Interviewer: What surface does the binder cover on this target, a 4a-hydroxytetrahydrobiopterin dehydratase from Piscirickettsiaceae?

Designer: One side of a helix, the strand beside it and the start of a loop, with both greasy and charged side chains. The complexes are predicted, and every effect on binding is read from their computed scores, with nothing measured.

Interviewer: The target sequence is: MTLSDNSPWKVKQRPASMEAKFIFDSYEQLRTFLDDVAEQAEALSHHPNVSFGRDYASLVIYSQDGELTDLDYQLAERIEAGFQKVQQG

The starting nanobody, numbered straight along its chain, is: EVQLVESGGGLVQAGGSLGLSCSASGLDFAFYDMGWYRQAPGKQREFVARIGYRGGINYADTVKGRFTISRDNAKNTVYLQMNSLKPEDTAVYYCSSSLASLFEYWGQGTLVTVSS

The predicted pose of the binder on its target:
């Protein structure tokens, strides 16, 4: 399982996790993105830690098993896709 | 830290009116959906009214036409005007705030008692 070279996700250790920060042009984009994050987390039964301000969201996906798994990467990919979608609209 | 504080509860006679308010702090209020829920003794908490961050409004069928939700983003406050009150409206009323179901905050509640 791998991330693309242009991925916003940074893999961390101790604990095993993936972190990313997303920047938005408006509250509307941020809100739409967070709605999508909630849907993807529910679909995978895997929920990131989320913080946000007026123009950003910071997400951390913690491994459920002590090491990153396919599930962690799937969530990261879906979240990134949601970000790309709001950036186009 | 996020705090939601309800006020305006009390005892009122059936057919009367009561206004509730909920002051929010520790969040960017204009960005959140706000709502009211209520819980009568021995029952599950139920939805009453919601006002979205863009102003969209929804009511439970049991309160339509009698209750009015509104918000004042400048005062970080959401309101519930309750008219034509009935004894079955007796409950603890809770203010809620939410953002994309990822963040959900609740107040401590304010008691409304409607006597016949």
């Amino acid at each position: 399982m791998t991330l693309s070279d242009n991925s916003p996700w940074k893999v961390k250790q101790r604990p095993a996790s993936m972190e990313a920060k997303f920047i938005f042009d408006s509250y509307e984009q941020l809100r739409t993105f967070l709605d999508d994050v909630a849907e993807q987390a529910e679909a995978l039964s895997h929920h990131p830690n989320v913080s946000f301000g007026r123009d950003y969201a910071s997400l951390v996906i913690y491994s459920q098993d002590g090491e990153l798994t396919d599930l962690d990467y799937q969530l990261a990919e879906r979240i990134e896709a949601g970000f790309q979608k709001v950036q186009q609209g | 830290e996020v705090q939601l504080v309800e006020s305006g509860g009390g005892l009122v006679q059936a057919g009367g009116s009561l206004g509730l308010s909920c002051s929010a702090s520790g969040l960017d209020f204009a960005f959140y959906d706000m709502g009211w829920y209520r819980q009568a003794p021995g029952k599950q908490r139920e939805f009453v009214a919601r006002i979205g961050y863009r102003g969209g409004i929804n009511y439970a069928d049991t309160v339509k036409g009698r209750f009015t939700i509104s918000r004042d983003n400048a005062k970080n406050t959401v309101y519930l005007q309750m008219n034509s009150l009935k004894p079955e409206d007796t409950a603890v009323y809770y203010c809620s705030s939410s953002l994309a179901s990822l963040f959900e905050y609740w107040g401590q509640g304010t008691l409304v008692t409607v006597s016949s």

Each step is compared with the baseline, the best design so far. What does Phe31 to His do, in the binder's CDR1?

Designer: It is inferior by the score. The model cannot place the starting binder reliably, and this more polar ring leaves it unsettled, so contacts offer no explanation.

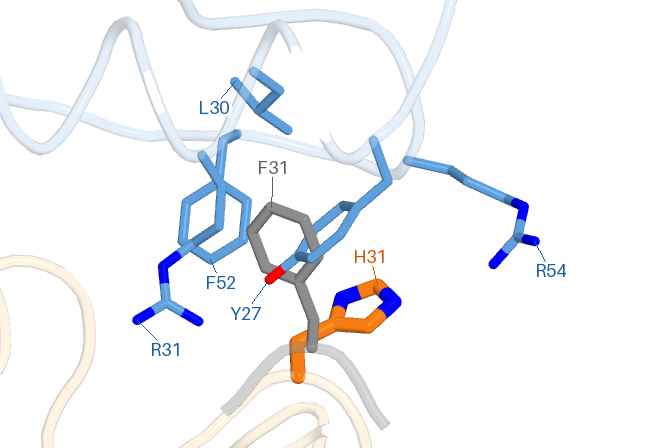
Phe31 to His near target Tyr27, Arg31 and Phe52, with the old side chain gray, the new one orange and target residues blue. Only one of the repeated predictions is pictured each time, with dashes for its possible hydrogen bonds; only those that persist from model to model count as bonds in the text.

Interviewer: And Asp33 to His, also in CDR1?

Designer: Predicted affinity is lower. Losing a negative charge may matter, but neither version docks dependably.

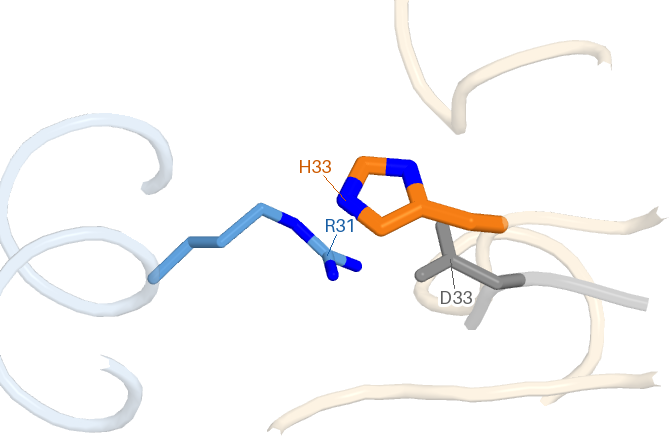
Asp33 to His, with target Arg31.

Interviewer: What about the binder's Arg54 to Ser, in CDR2?

Designer: The score is about level, so the baseline stays. A long, positive side chain gives way to a small one that finds no consistent partner on the target.

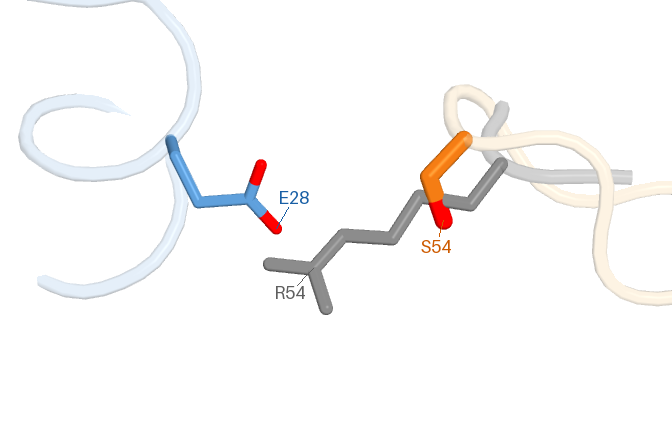
Binder Arg54 to Ser, with target Glu28.

Interviewer: How does Ala100 to Asp fare in CDR3?

Designer: The design is less likely to bind, by the model. It adds a negative charge, and the placement remains too uncertain to show what that meets.

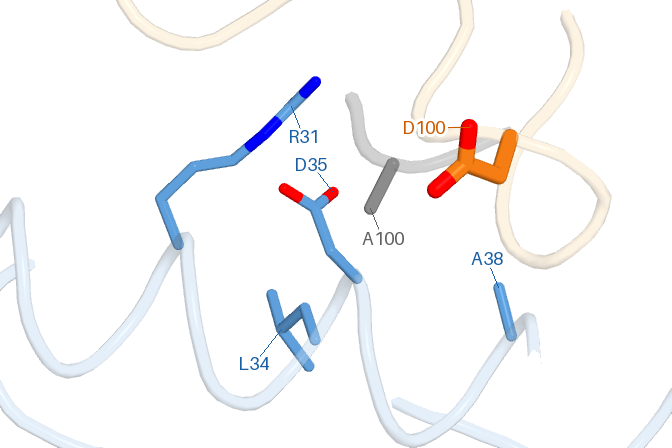
Ala100 to Asp, with target Leu34, Asp35 and Ala38.

Interviewer: Next door, Ser101 to Lys?

Designer: Predicted affinity is essentially unchanged. The added positive charge does nothing evident to settle the binder.

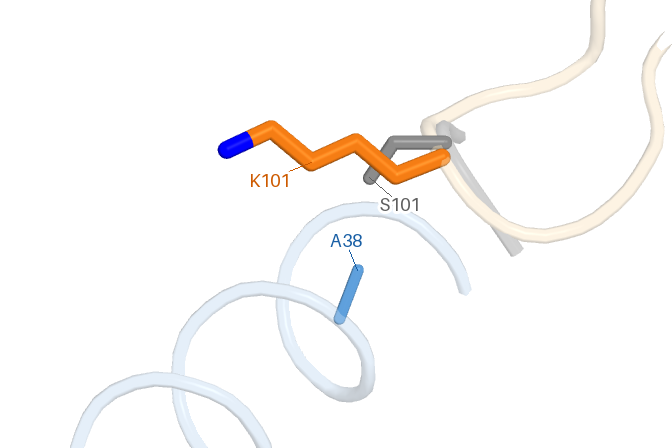
Ser101 to Lys, with target Ala38.

Interviewer: And Leu99 to Arg, in the same loop?

Designer: By the score, it is inferior. A greasy side chain becomes charged, but with no trustworthy placement either way, the cause is unclear. We still have the starting design.

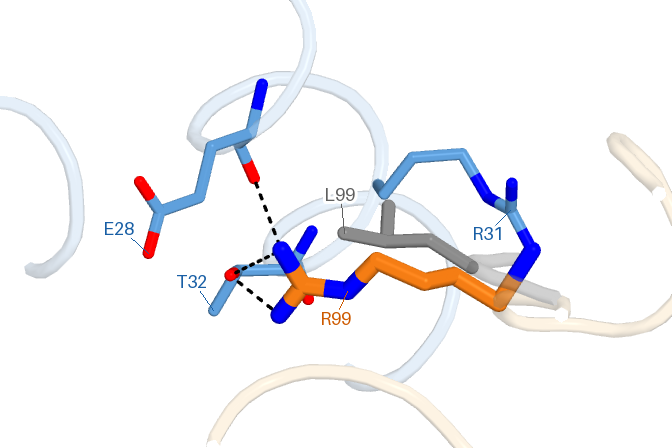
Leu99 to Arg near target Glu28, Arg31 and Thr32, with the old binder overlaid on the new pose.

Interviewer: Back in CDR1, what comes of Asp28 to Ile?

Designer: Predicted affinity is higher, and this becomes the baseline. The model now settles on a placement, with Ile28 just grazing the target's Arg54. So light a touch hardly explains the gain, though shedding a charge beside a partly hydrophobic surface may help.

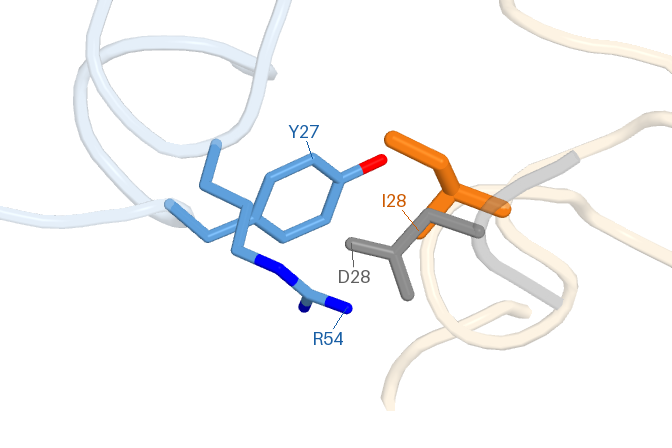
Asp28 to Ile, with target Tyr27 and Arg54.

Interviewer: From there, Tyr32 to Ile in CDR1?

Designer: That mutation is inferior by the score. Tyr32 rests against the target's Phe52, and with Ile the placement turns uncertain. A branched side chain probably cannot replace the broad contact between aromatic rings.

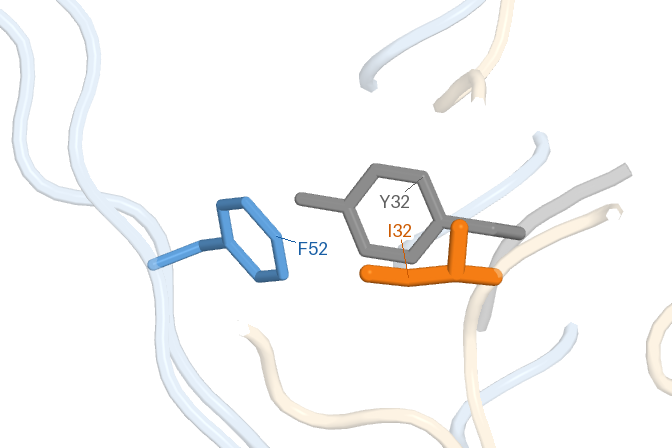
Tyr32 to Ile, with target Phe52.

Interviewer: What does Asp33 to Thr do?

Designer: It makes binding less likely, by the model. In the baseline, Asp33 forms a salt bridge with the target's Arg31. Neutral Thr cannot supply that charge pairing, and the docking becomes unreliable. The earlier result with His fits the same reading.

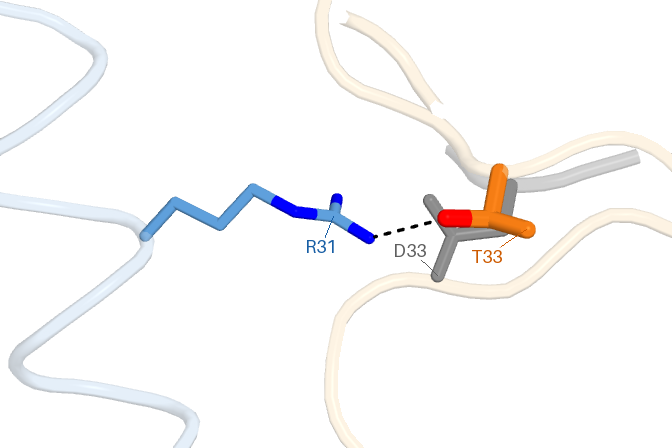
Asp33 to Thr, with target Arg31.

Interviewer: How about Leu99 to Glu?

Designer: Predicted affinity is far lower. Leu99 nestles among the target's Arg31, Leu34 and Phe52, while Glu leaves no dependable pose. Since Arg also did poorly, I infer that this largely greasy site resists either charge.

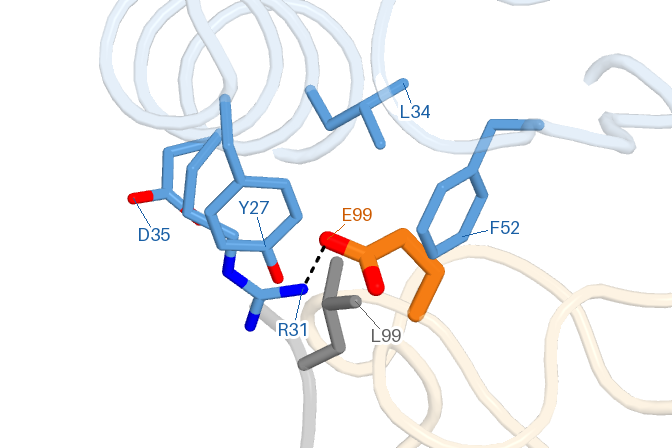
Leu99 to Glu, with target Arg31, Leu34 and Phe52.

Interviewer: And Leu102 to Ile, further along CDR3?

Designer: It scores much the same, so Leu stays. Leu touches the target's Leu34 and Ala38, whereas Ile touches Ala38 and Val50. One hydrophobic contact seems to substitute for another.

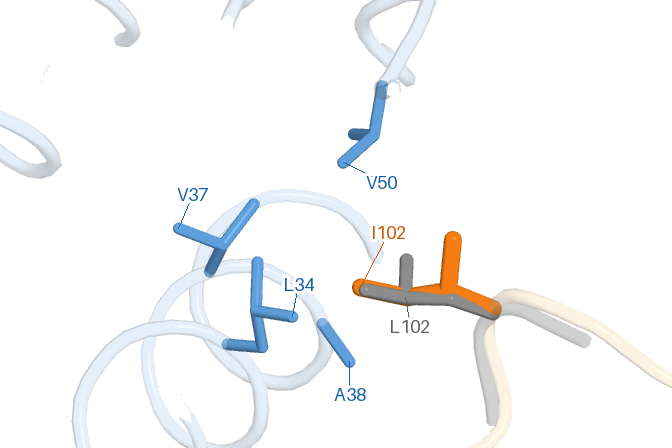
Leu102 to Ile, with target Leu34, Ala38 and Val50.

Interviewer: What happens when Asp33 to Thr comes together with Leu99 to Phe?

Designer: The pair is far inferior by the score. The model can no longer place the binder, so both the salt bridge to target Arg31 and the packing around Leu99 drop from view. Thr already hurt alone, but this step cannot isolate the part Phe plays.

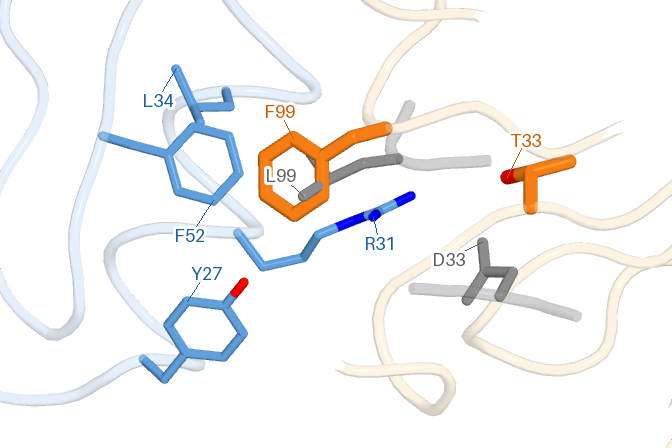
Asp33 to Thr and Leu99 to Phe, with target Tyr27, Arg31, Leu34 and Phe52.

Interviewer: Then what about Leu99 to Phe alone?

Designer: Predicted affinity hardly moves, and the baseline stands. Phe keeps the contacts with target Arg31, Leu34 and Phe52 and also reaches Tyr27. The binder's Ile28 picks up Tyr27, and its Phe31 picks up Glu28. But Phe31 loses its backbone hydrogen bond to Tyr27 and its contacts with target Phe52 and Arg54. Gains and losses appear to cancel. The ring is therefore tolerated, which points to Thr33 as the pair's main problem, though the combination does worse than Thr alone.

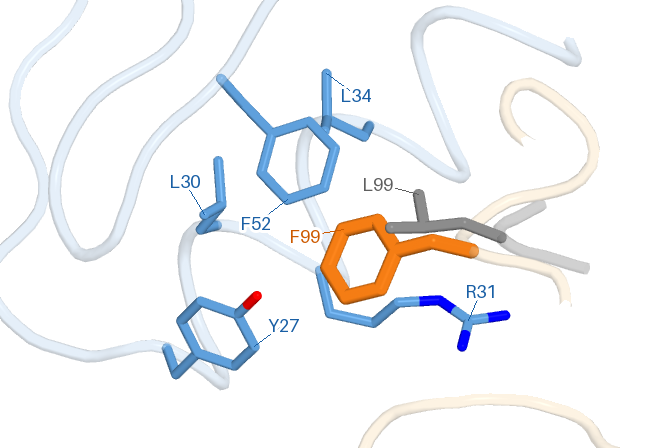
Leu99 to Phe, with target Tyr27, Arg31, Leu34 and Phe52.

Interviewer: What does the model make of Ala100 to Ser?

Designer: The design is more likely to bind, by the model, so Ser100 joins Ile28 in the baseline. Ala lay against the target's Leu34 and Asp35. Ser stays against Asp35 and hydrogen bonds to both its side chain and its backbone. A small hydroxyl donor seems to suit that acid, which may have repelled the Asp tried earlier.

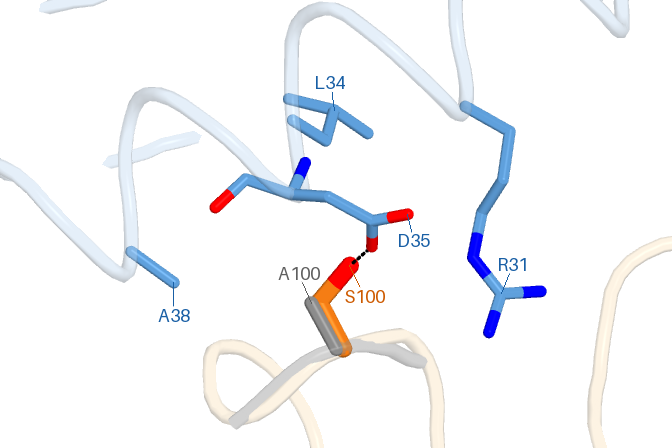
Ala100 to Ser, with target Leu34 and Asp35.

Interviewer: And Tyr32 to Val?

Designer: Predicted affinity is much lower. The ring that met target Phe52 is gone, and so is any reliable placement. As with Ile, a branched aliphatic side chain apparently cannot stand in for it.

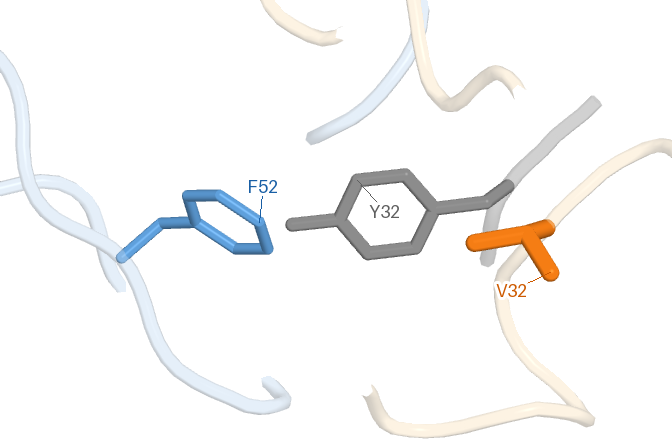
Tyr32 to Val, with target Phe52.

Interviewer: What of Tyr53 to Asp, in CDR2?

Designer: This step leaves the design far less likely to bind, by the model. Tyr53 leans on the target's Tyr27 and Arg31, and with Asp the binder has no settled position. An acid might seem a natural partner for arginine, but the ring's broad surface probably matters more here.

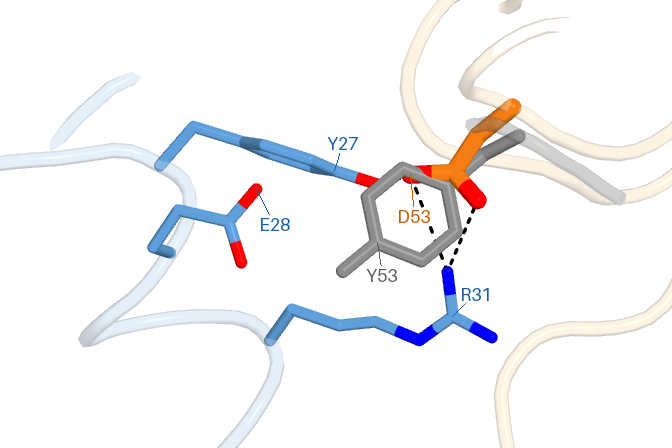
Tyr53 to Asp, with target Tyr27, Glu28 and Arg31.

Interviewer: How do Phe31 to Val and Leu99 to Ile fare together?

Designer: They are far superior by the score, and both are carried forward. Val31 keeps the contacts with target Tyr27 and Phe52 and the backbone hydrogen bond to Arg31, while giving up the bond to Tyr27 and the contact with target Arg54. Ile99 meets Arg31, Leu34 and Phe52, just as Leu did.

Elsewhere, the binder's Ile28 gains Tyr27 and Phe52, and its Ala30 gains Tyr27. Its Tyr53 leaves Tyr27, and Ser100 loses its packing and backbone bond with Asp35. Perhaps the compact, branched side chains let CDR1 sit closer, but neither mutation appears alone, so neither can take the credit.

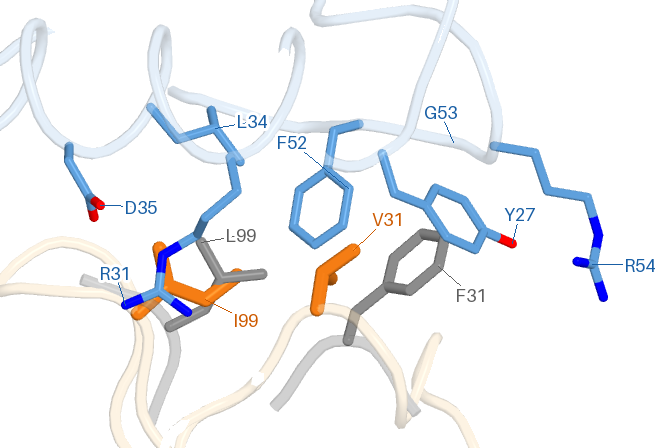
Phe31 to Val and Leu99 to Ile, with target Tyr27, Arg31, Leu34 and Phe52.

Interviewer: Which design is best overall?

Designer: That one, with Ile28, Val31, Ile99 and Ser100. Its interface is confidently modelled, and its predicted affinity is far higher than at the start. Its sequence is: EVQLVESGGGLVQAGGSLGLSCSASGLIFAVYDMGWYRQAPGKQREFVARIGYRGGINYADTVKGRFTISRDNAKNTVYLQMNSLKPEDTAVYYCSSSISSLFEYWGQGTLVTVSS

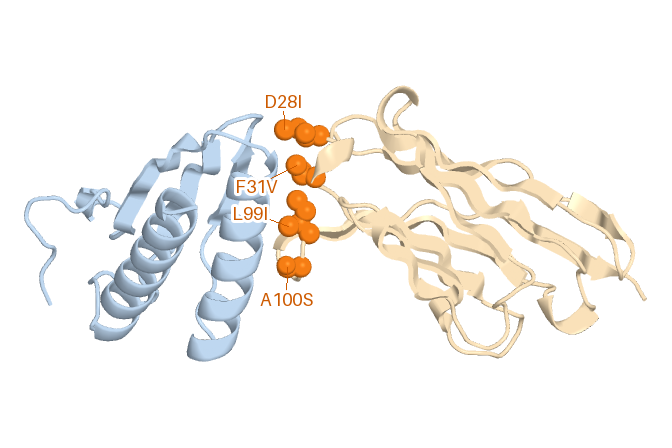
The whole final complex, with the target pale blue, the binder pale orange and side chains that differ from the start as orange spheres.

Interviewer: So what does this target want from a binder?

Designer: The predictions favor hydrophobic cover over the target's Tyr27, Leu34 and Phe52, supplied by the binder's Ile28, Val31 and Ile99. Leu102 and Phe103 extend that cover toward target Val37, Ala38 and Val50, and Ile serves about as well at 102. They also favor aromatic rings at binder positions 32 and 53, against target Phe52 and Arg31 respectively. The polar anchors are Asp33, paired with target Arg31, and a small hydrogen bond donor at 100 for target Asp35.

By the model, the things to avoid are charge at binder position 99, an acid at 28, 53 or 100, His at 31, losing the acid at 33, and trading the ring at 32 for a branched side chain.